A lone glutamate, set on a strand, is the only acidic residue at this site on a bacterial aspartyl protease family protein. Around it lie a short helix bearing a lysine, a run of prolines and a partly hydrophobic loop. The binder is a nanobody of 123 residues, numbered sequentially along the chain rather than by an antibody scheme. All structures and outcomes here are computed predictions, untested by experiment.

Target sequence: MSVTIEQNAGKALVAQGKAVPPPQVGFALIDTGASNSCIDEQAAQKLGLPVIDQGFMLSATHEKVACNIYPVLITTPIMNFNVPRAMGASLAAHGLVAIVGRDVLQRCNFFYNGLTGEFTLSV

Starting nanobody: QVQLVETGGGLVQAGGSLRLSCAASGSISYIANMGWFRQAPGKEREFVATIFPRYGITYYADSVKGRFTISRDNGKNMVYLQMHSLKPEDTAIYYCAAREYGSGRFEEGYDYWGQGTQVTVSS

Predicted structure:
Amino acid sequence: MSVTIEQNAGKALVAQGKAVPPPQVGFALIDTGASNSCIDEQAAQKLGLPVIDQGFMLSATHEKVACNIYPVLITTPIMNFNVPRAMGASLAAHGLVAIVGRDVLQRCNFFYNGLTGEFTLSV
Amino acid sequence: QVQLVETGGGLVQAGGSLRLSCAASGSISYIANMGWFRQAPGKEREFVATIFPRYGITYYADSVKGRFTISRDNGKNMVYLQMHSLKPEDTAIYYCAAREYGSGRFEEGYDYWGQGTQVTVSS
Repeated sequence: MSVTIEQNAGKALVAQGKAVPPPQVGFALIDTGASNSCIDEQAAQKLGLPVIDQGFMLSATHEKVACNIYPVLITTPIMNFNVPRAMGASLAAHGLVAIVGRDVLQRCNFFYNGLTGEFTLSV
Repeated sequence: QVQLVETGGGLVQAGGSLRLSCAASGSISYIANMGWFRQAPGKEREFVATIFPRYGITYYADSVKGRFTISRDNGKNMVYLQMHSLKPEDTAIYYCAAREYGSGRFEEGYDYWGQGTQVTVSS
């Protein structure tokens, strides 16, 4: 799924006369197994997103790995989602800018057709 | 406080070309991206193309890729949809839409819509 991620408080930046950093374009994986969405760490830094907290994720070996928490806006061509607590991860090596978890999906109707591989995301 | 006015709709033969224009006025410094949607009779409104004017970042629906080009006018708040190789299935009312930058609050969809312009492609 093609998405952008962007500064979730860009309106405030404009009001202060500041430049809004360019949106970061990429692909997102929809992951119903993830409670929280993730964004690419380098993309978060290019957006100038504040680190608002620290969190943990489980590695492939089930070890807890510390990660930064960012407020971000995840945008598709037809809708946008404010994600106040996205987890920073190294996603670029996997060809991704984001992983969309249930924090977003709980606001949507999500249909997956396993026969065709198609999915529908609507509100 | 943004007004969008579409122009350029009309009747064209299949295989022909048409250029739609969208003029934005008002509090336009807060606009993050602008786009085109279309709606045929008895169908849901569908995404056509979007542009982030400040950065030149574009997205297209698969059904129009390679035939349609969204562009901007530097120095004016104009967004264009250049349509080539038009088909009868492109017949619809075309709407210009604009989205503000995020405010750090929960948001969905586009904030401003034009009145629409009819495009009719005859065979």

Each trial alters the working design, the best so far, and is compared with it.

The first trial, p.Phe52Pro+p.Phe106Tyr, changes binder residues that rest against target Thr4 and Pro23 (Phe52, in CDR2) and target Arg107 (Phe106, in CDR3). Predicted association is strongly disfavored, and no reliable pose emerges. Proline may distort CDR2, but its effect cannot be separated from that of the added hydroxyl.

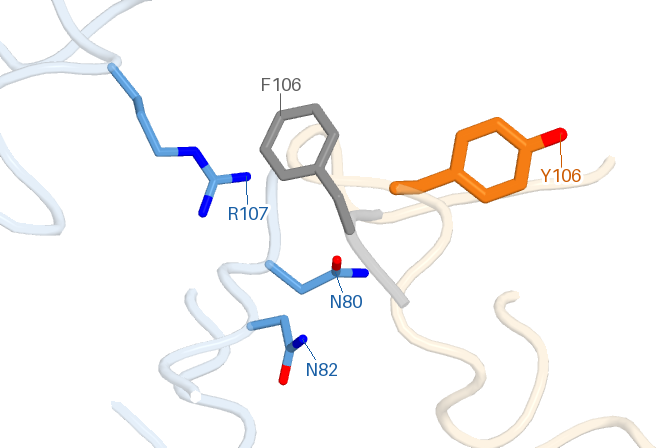
The p.Phe106Tyr change, overlaid on the earlier pose near target Asn80, Asn82 and Arg107, with the old side chain gray, the new one orange and target residues blue. Only one of the repeated predictions is pictured each time, with dashes for its possible hydrogen bonds; the text goes by what most predictions agree on, which may be fewer bonds.

Next, p.Phe52Met alone replaces the ring lying against target Thr4 and Pro23. Modelled engagement is comparable, and the working design stays. Methionine keeps only Pro23, while binder Tyr59 trades packing on Thr4 for a hydrogen bond and binder Phe106 reaches target Val123. A flexible hydrophobe apparently suffices here.

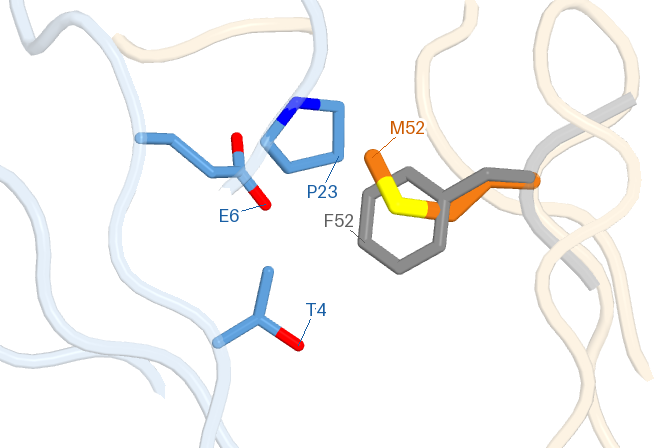
The p.Phe52Met change beside target Thr4, Glu6 and Pro23.

In p.Tyr30Asp+p.Ile57Val, the CDR1 tyrosine covers Lys11, Val14 and Ala15 of the target helix, and the CDR2 isoleucine meets target Pro23 and Val25. The pair is predicted to yield a far looser binder, without a dependable pose. Both changes remove nonpolar surface, and either could be responsible.

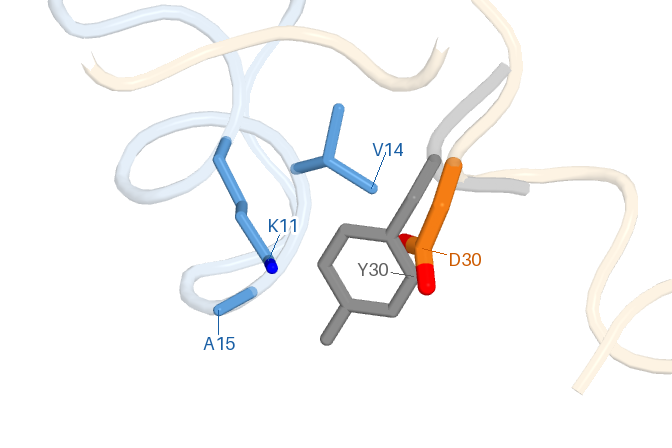
The p.Tyr30Asp change beside target Lys11, Val14 and Ala15.

The change p.Tyr30Val addresses that helix contact by itself. Computed association is disfavored. Valine only grazes target Val14, suggesting that hydrophobicity is not enough without the reach and breadth of the ring.

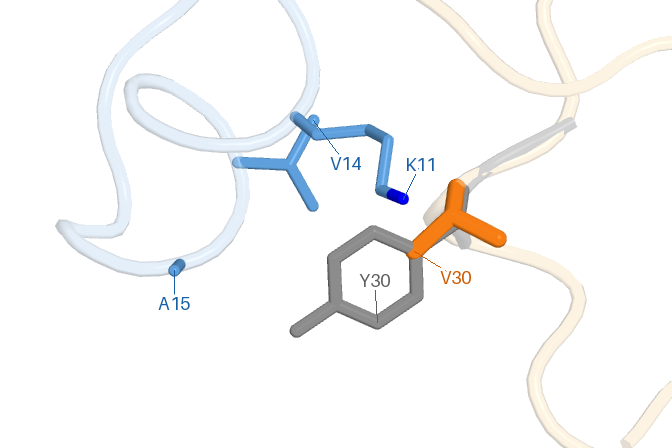
The p.Tyr30Val change facing target Lys11, Val14 and Ala15.

With p.Tyr101Asn, the trial moves to a CDR3 ring that nestles against target Gly10, Lys11, Val14 and Val20. Predicted engagement falls sharply, and the model finds no convincing pose. Glycine leaves room on a helix face for a flat ring, and a small polar amide probably cannot fill that space.

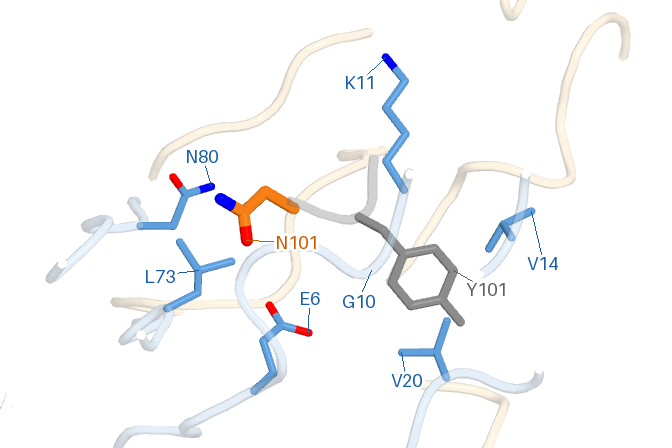
The p.Tyr101Asn change, overlaid on the earlier pose near target Gly10, Lys11, Val14 and Val20.

The change p.Arg99Ser replaces the CDR3 arginine that forms a salt bridge with the site's glutamate, target Glu6. A much weaker binder is expected, and its placement is uncertain. Serine has neither the charge nor the length to make this pairing, which likely helps locate the loop.

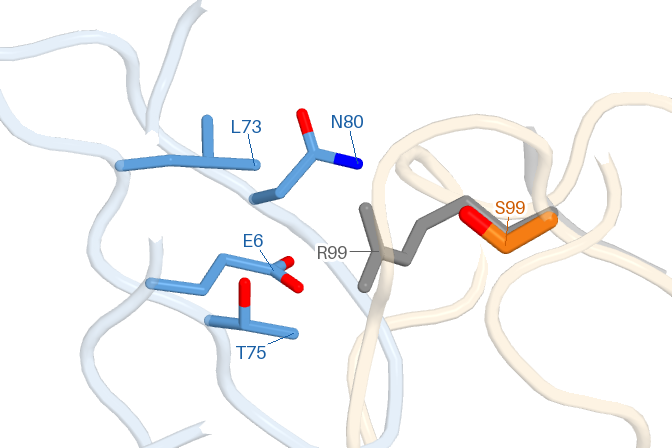
The p.Arg99Ser change, overlaid on the earlier pose near target Glu6, Leu73, Thr75 and Asn80.

In p.Tyr101Ser+p.Ser103Asn, the binder's ring against the target helix is changed together with a CDR3 serine whose backbone hydrogen-bonds to that of target Asn8. Modelled association is heavily disfavored, with no trustworthy pose. Losing the ring could be explanation enough, as with asparagine at 101, though the second change may contribute.

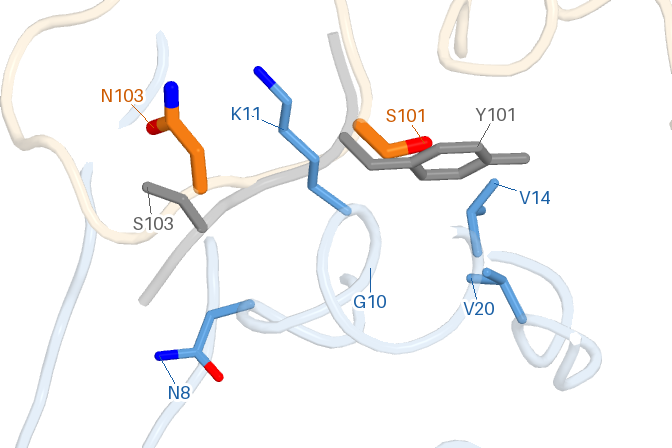
The p.Tyr101Ser and p.Ser103Asn changes beside target Asn8, Gly10, Lys11, Val14 and Val20.

The pair p.Arg105Trp+p.Gly109Leu alters CDR3 residues in light contact with the target: Arg105 brushes Asn82, and Gly109 skirts Ile78, Met79 and Asn80. Computed engagement is greatly reduced, and no settled pose is found. Leucine may crowd a close backbone approach, or tryptophan may disturb the loop; the trial cannot distinguish them.

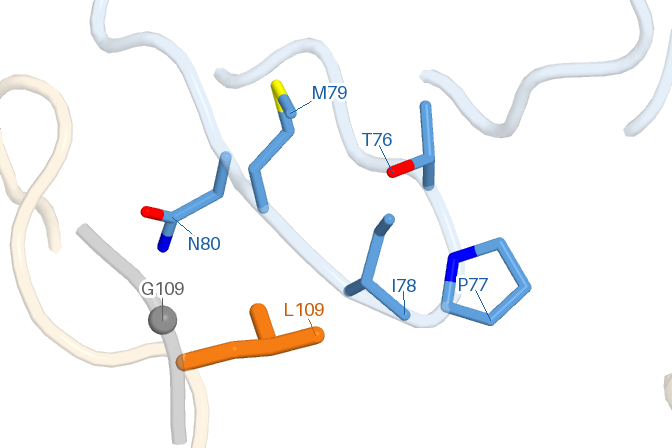
The p.Gly109Leu change beside target Pro77, Ile78, Met79 and Asn80.

The change p.Ser103Tyr puts a ring where the binder's backbone bonds to target Asn8. It yields a binder predicted to be about equivalent, and is not kept. Tyrosine merely brushes Asn8, so the backbone bond seems dispensable and the added bulk finds little to do.

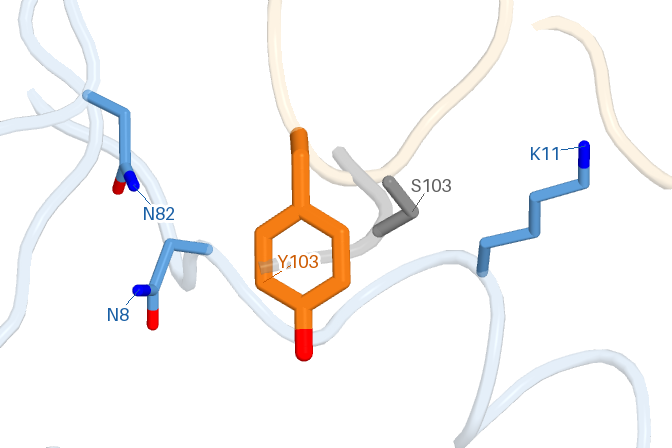
The p.Ser103Tyr change near target Asn8, Lys11 and Asn82.

At the same position, p.Ser103Gly removes the side chain from the residue bonded to target Asn8. Predicted association is favored, and this becomes the working design. Gly103 lies lightly against target Leu73 and Asn80, and binder Glu107 gains a backbone-to-backbone hydrogen bond with Asn80, although binder Phe52 leaves target Thr4. Glycine plausibly allows CDR3 a conformation less accessible to serine or tyrosine.

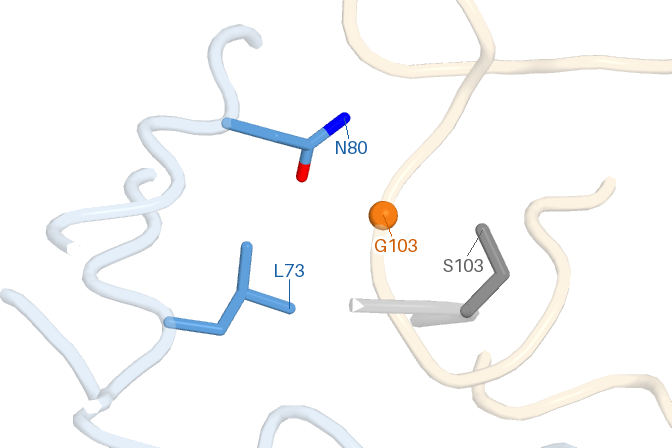
The p.Ser103Gly change near target Leu73 and Asn80, with the old binder overlaid on the new pose.

On this background, p.Ile57Leu shifts the branch point of the side chain touching target Pro23 and Val25. Modelled engagement is reduced. Leucine retains both contacts, yet binder Glu107 loses its backbone bond to target Asn80, its packing on Phe81 and its salt bridge with Arg107. The local contacts do not explain this distant loss.

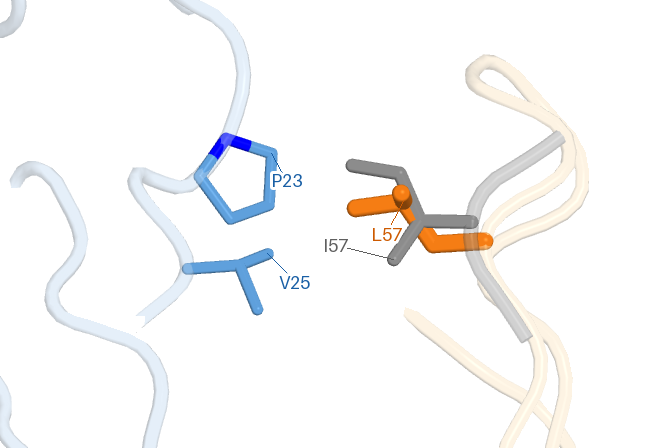
The p.Ile57Leu change beside target Pro23 and Val25.

The change p.Arg99Asn offers target Glu6 a neutral amide in place of its salt-bridge partner. The predicted binder is far looser and has no reliable pose. As with serine, a short polar group seems unable to stand in for a long, positively charged one.

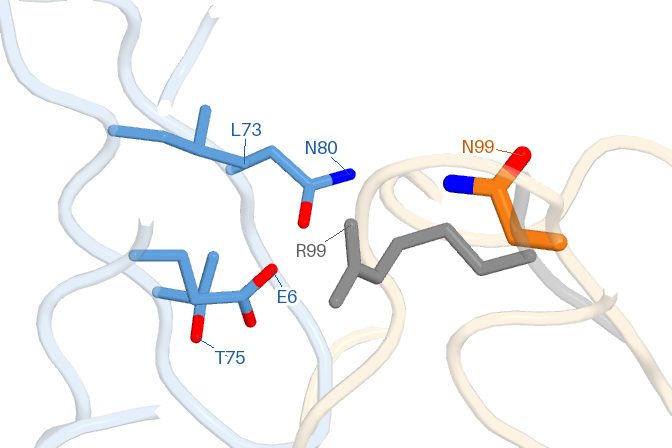
The p.Arg99Asn change, overlaid on the earlier pose near target Glu6, Leu73, Thr75 and Asn80.

In p.Tyr30Arg+p.Tyr55Phe, binder Tyr30 covers the target helix, while Tyr55 in CDR2 lies on target Pro22 and Pro23 and hydrogen-bonds to the backbone of Val20. Computed association is disfavored. Arg30 only skims Val14, and Phe55 spans Pro21 to Pro23 but lacks the hydrogen bond. Binder Phe52 regains target Thr4 and binder Tyr59 bonds to the backbone of target Val3, apparently without offsetting the losses, for which either change could bear the cost.

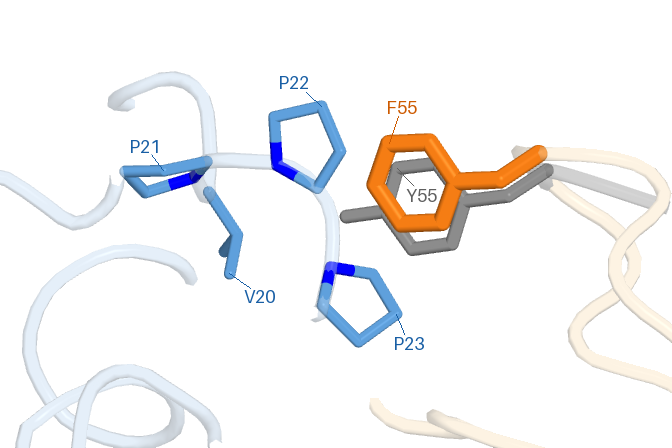
The p.Tyr55Phe change beside target Val20, Pro21, Pro22 and Pro23.

The pair p.Ile57Phe+p.Glu100Gly changes the binder's contact with target Pro23 and Val25, along with the CDR3 glutamate that forms a salt bridge to target Lys11. Predicted engagement drops steeply, leaving no credible pose. An oversized ring, a missing charge or a slacker loop could each be the cause.

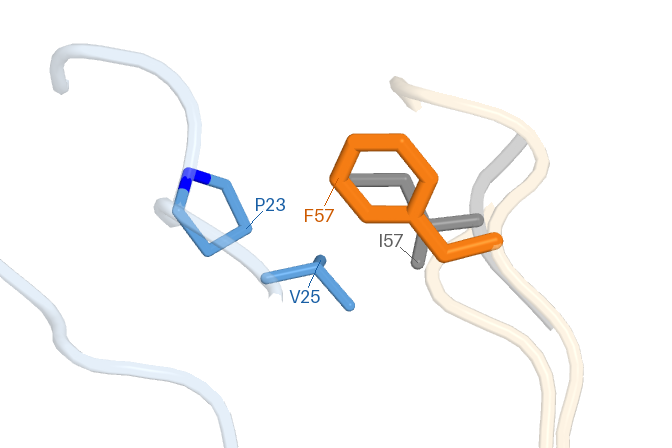
The p.Ile57Phe change near target Pro23 and Val25.

With p.Tyr30Asn+p.Tyr110Asp, the binder exchanges its CDR1 ring on the helix and a CDR3 tyrosine that hydrogen-bonds to the backbone of target Pro77. A far weaker binder is expected, and the pose shifts. Asn30 touches only Lys11, Asp110 makes no lasting contact, and binder Glu107 loses target Asn80, Phe81 and Arg107. Binder Arg99, Glu100 and Gly102 gain contacts with target Asn80, Lys11 and Gly10, respectively, but these seem a poor substitute.

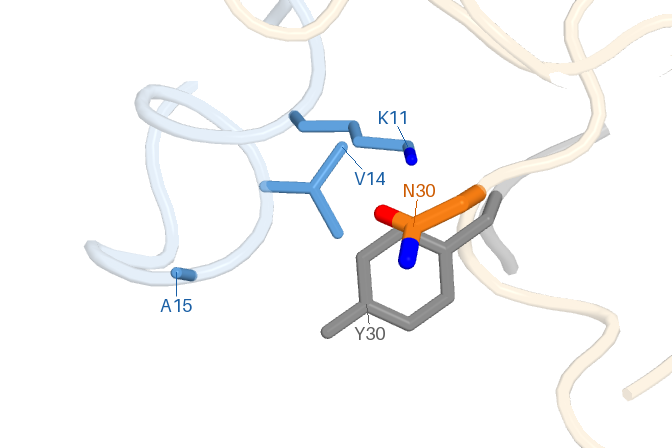
The p.Tyr30Asn change beside target Lys11, Val14 and Ala15.

The change p.Tyr59Gly strips away a CDR2 ring that rests on target Val25 and Pro77. Modelled association is on par with the working design, which stays. Glycine makes no steady contact; binder Phe52 recovers target Thr4, while binder Glu107 loses its backbone bond to target Asn80. Tyrosine here appears to bring little net benefit.

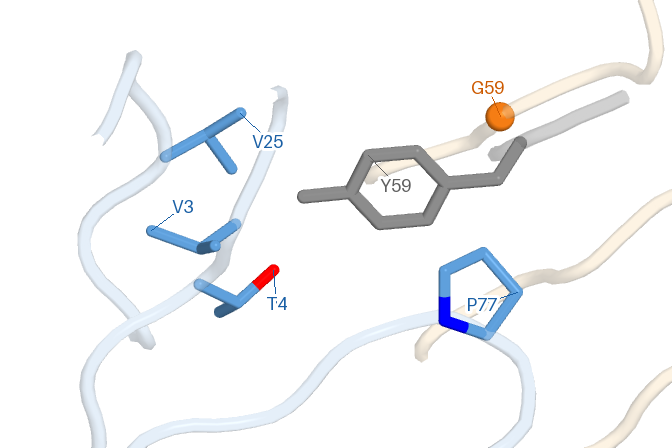
The p.Tyr59Gly change near target Val3, Thr4, Val25 and Pro77.

In p.Tyr59Phe+p.Tyr110Phe, hydroxyls come off both the ring on target Val25 and Pro77 and the ring bonded to Pro77's backbone. Predicted engagement improves greatly, and both changes enter the working design. Phe59 keeps its packing, Phe110 only brushes Pro77, binder Phe52 regains target Thr4, and binder Glu100 now packs against target Lys11. Shedding hydroxyls may lower the cost of displacing water beside a nonpolar surface, but the contacts hardly explain so large a gain, and neither change can be credited alone.

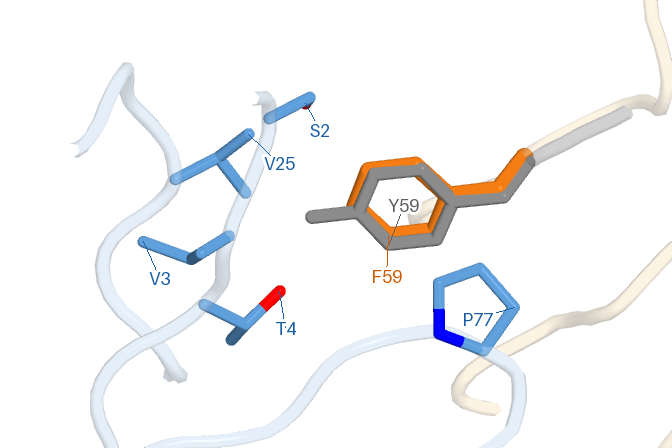
The p.Tyr59Phe change beside target Val3, Thr4, Val25 and Pro77.

The pair p.Tyr30His+p.Phe52Tyr alters the binder rings now touching target Lys11 and Val14 (Tyr30) and target Thr4, Glu6 and Pro23 (Phe52). It is predicted to yield a looser binder and is not kept. Both new rings retain those contacts, and Tyr52 adds hydrogen bonds to Glu6 and Thr75. The contacts do not explain the decline; histidine's smaller, more polar face or the cost of burying a hydroxyl might.

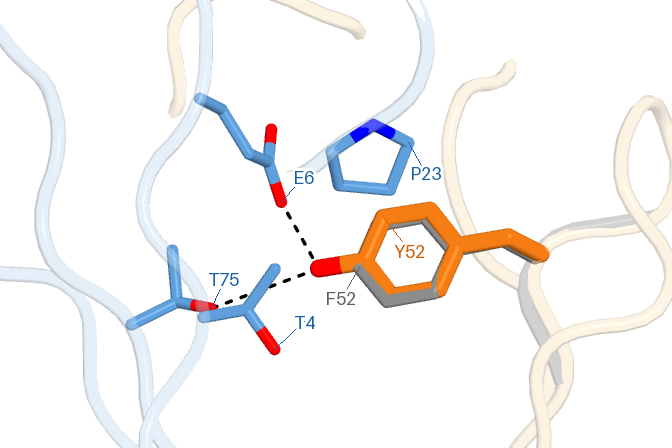
The p.Phe52Tyr change beside target Thr4, Glu6, Pro23 and Thr75.

The best design overall carries p.Tyr59Phe+p.Ser103Gly+p.Tyr110Phe. It has a confidently modelled interface and is predicted to bind far better than the starting nanobody.

Final nanobody: QVQLVETGGGLVQAGGSLRLSCAASGSISYIANMGWFRQAPGKEREFVATIFPRYGITFYADSVKGRFTISRDNGKNMVYLQMHSLKPEDTAIYYCAAREYGGGRFEEGFDYWGQGTQVTVSS

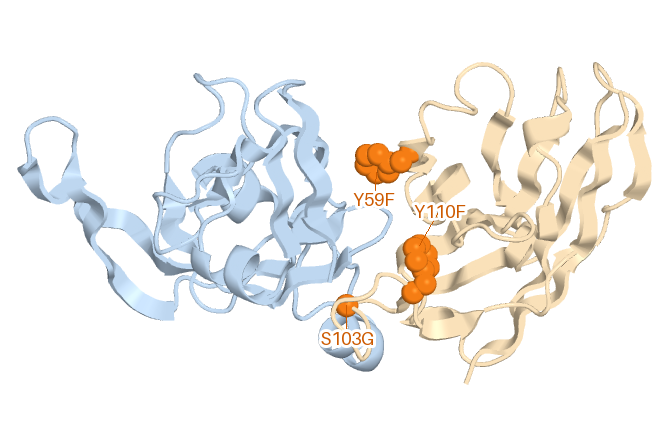
The whole final complex, with the target pale blue, the binder pale orange and side chains that differ from the start shown as orange spheres.

For this target, the predictions favor a long positive side chain at binder position 99, paired with target Glu6, and broad aromatic rings at 30 and 101 against the helix. They favor glycine at 103, with CDR3 placed so that the backbone of binder residues 107 to 109 bonds to target Asn80 and binder Glu107 pairs with target Arg107. Phenylalanines at 59 and 110 are favored together, near target Pro77. Position 52 accepts phenylalanine or methionine, and 57 prefers isoleucine to leucine.

The modelled interface also uses binder Tyr55 on the target's proline run, binder Glu100 against target Lys11, and framework Phe37 and Phe47 on target Ile78, although none is tested alone. The predictions argue against short neutral residues at 99, small polar ones at 101 and giving up the tyrosine at 30. Bulk at 109 and charge at 110 are suspect, on the evidence of paired changes only, and an extra hydrogen bond is not in itself a sign of tighter predicted binding.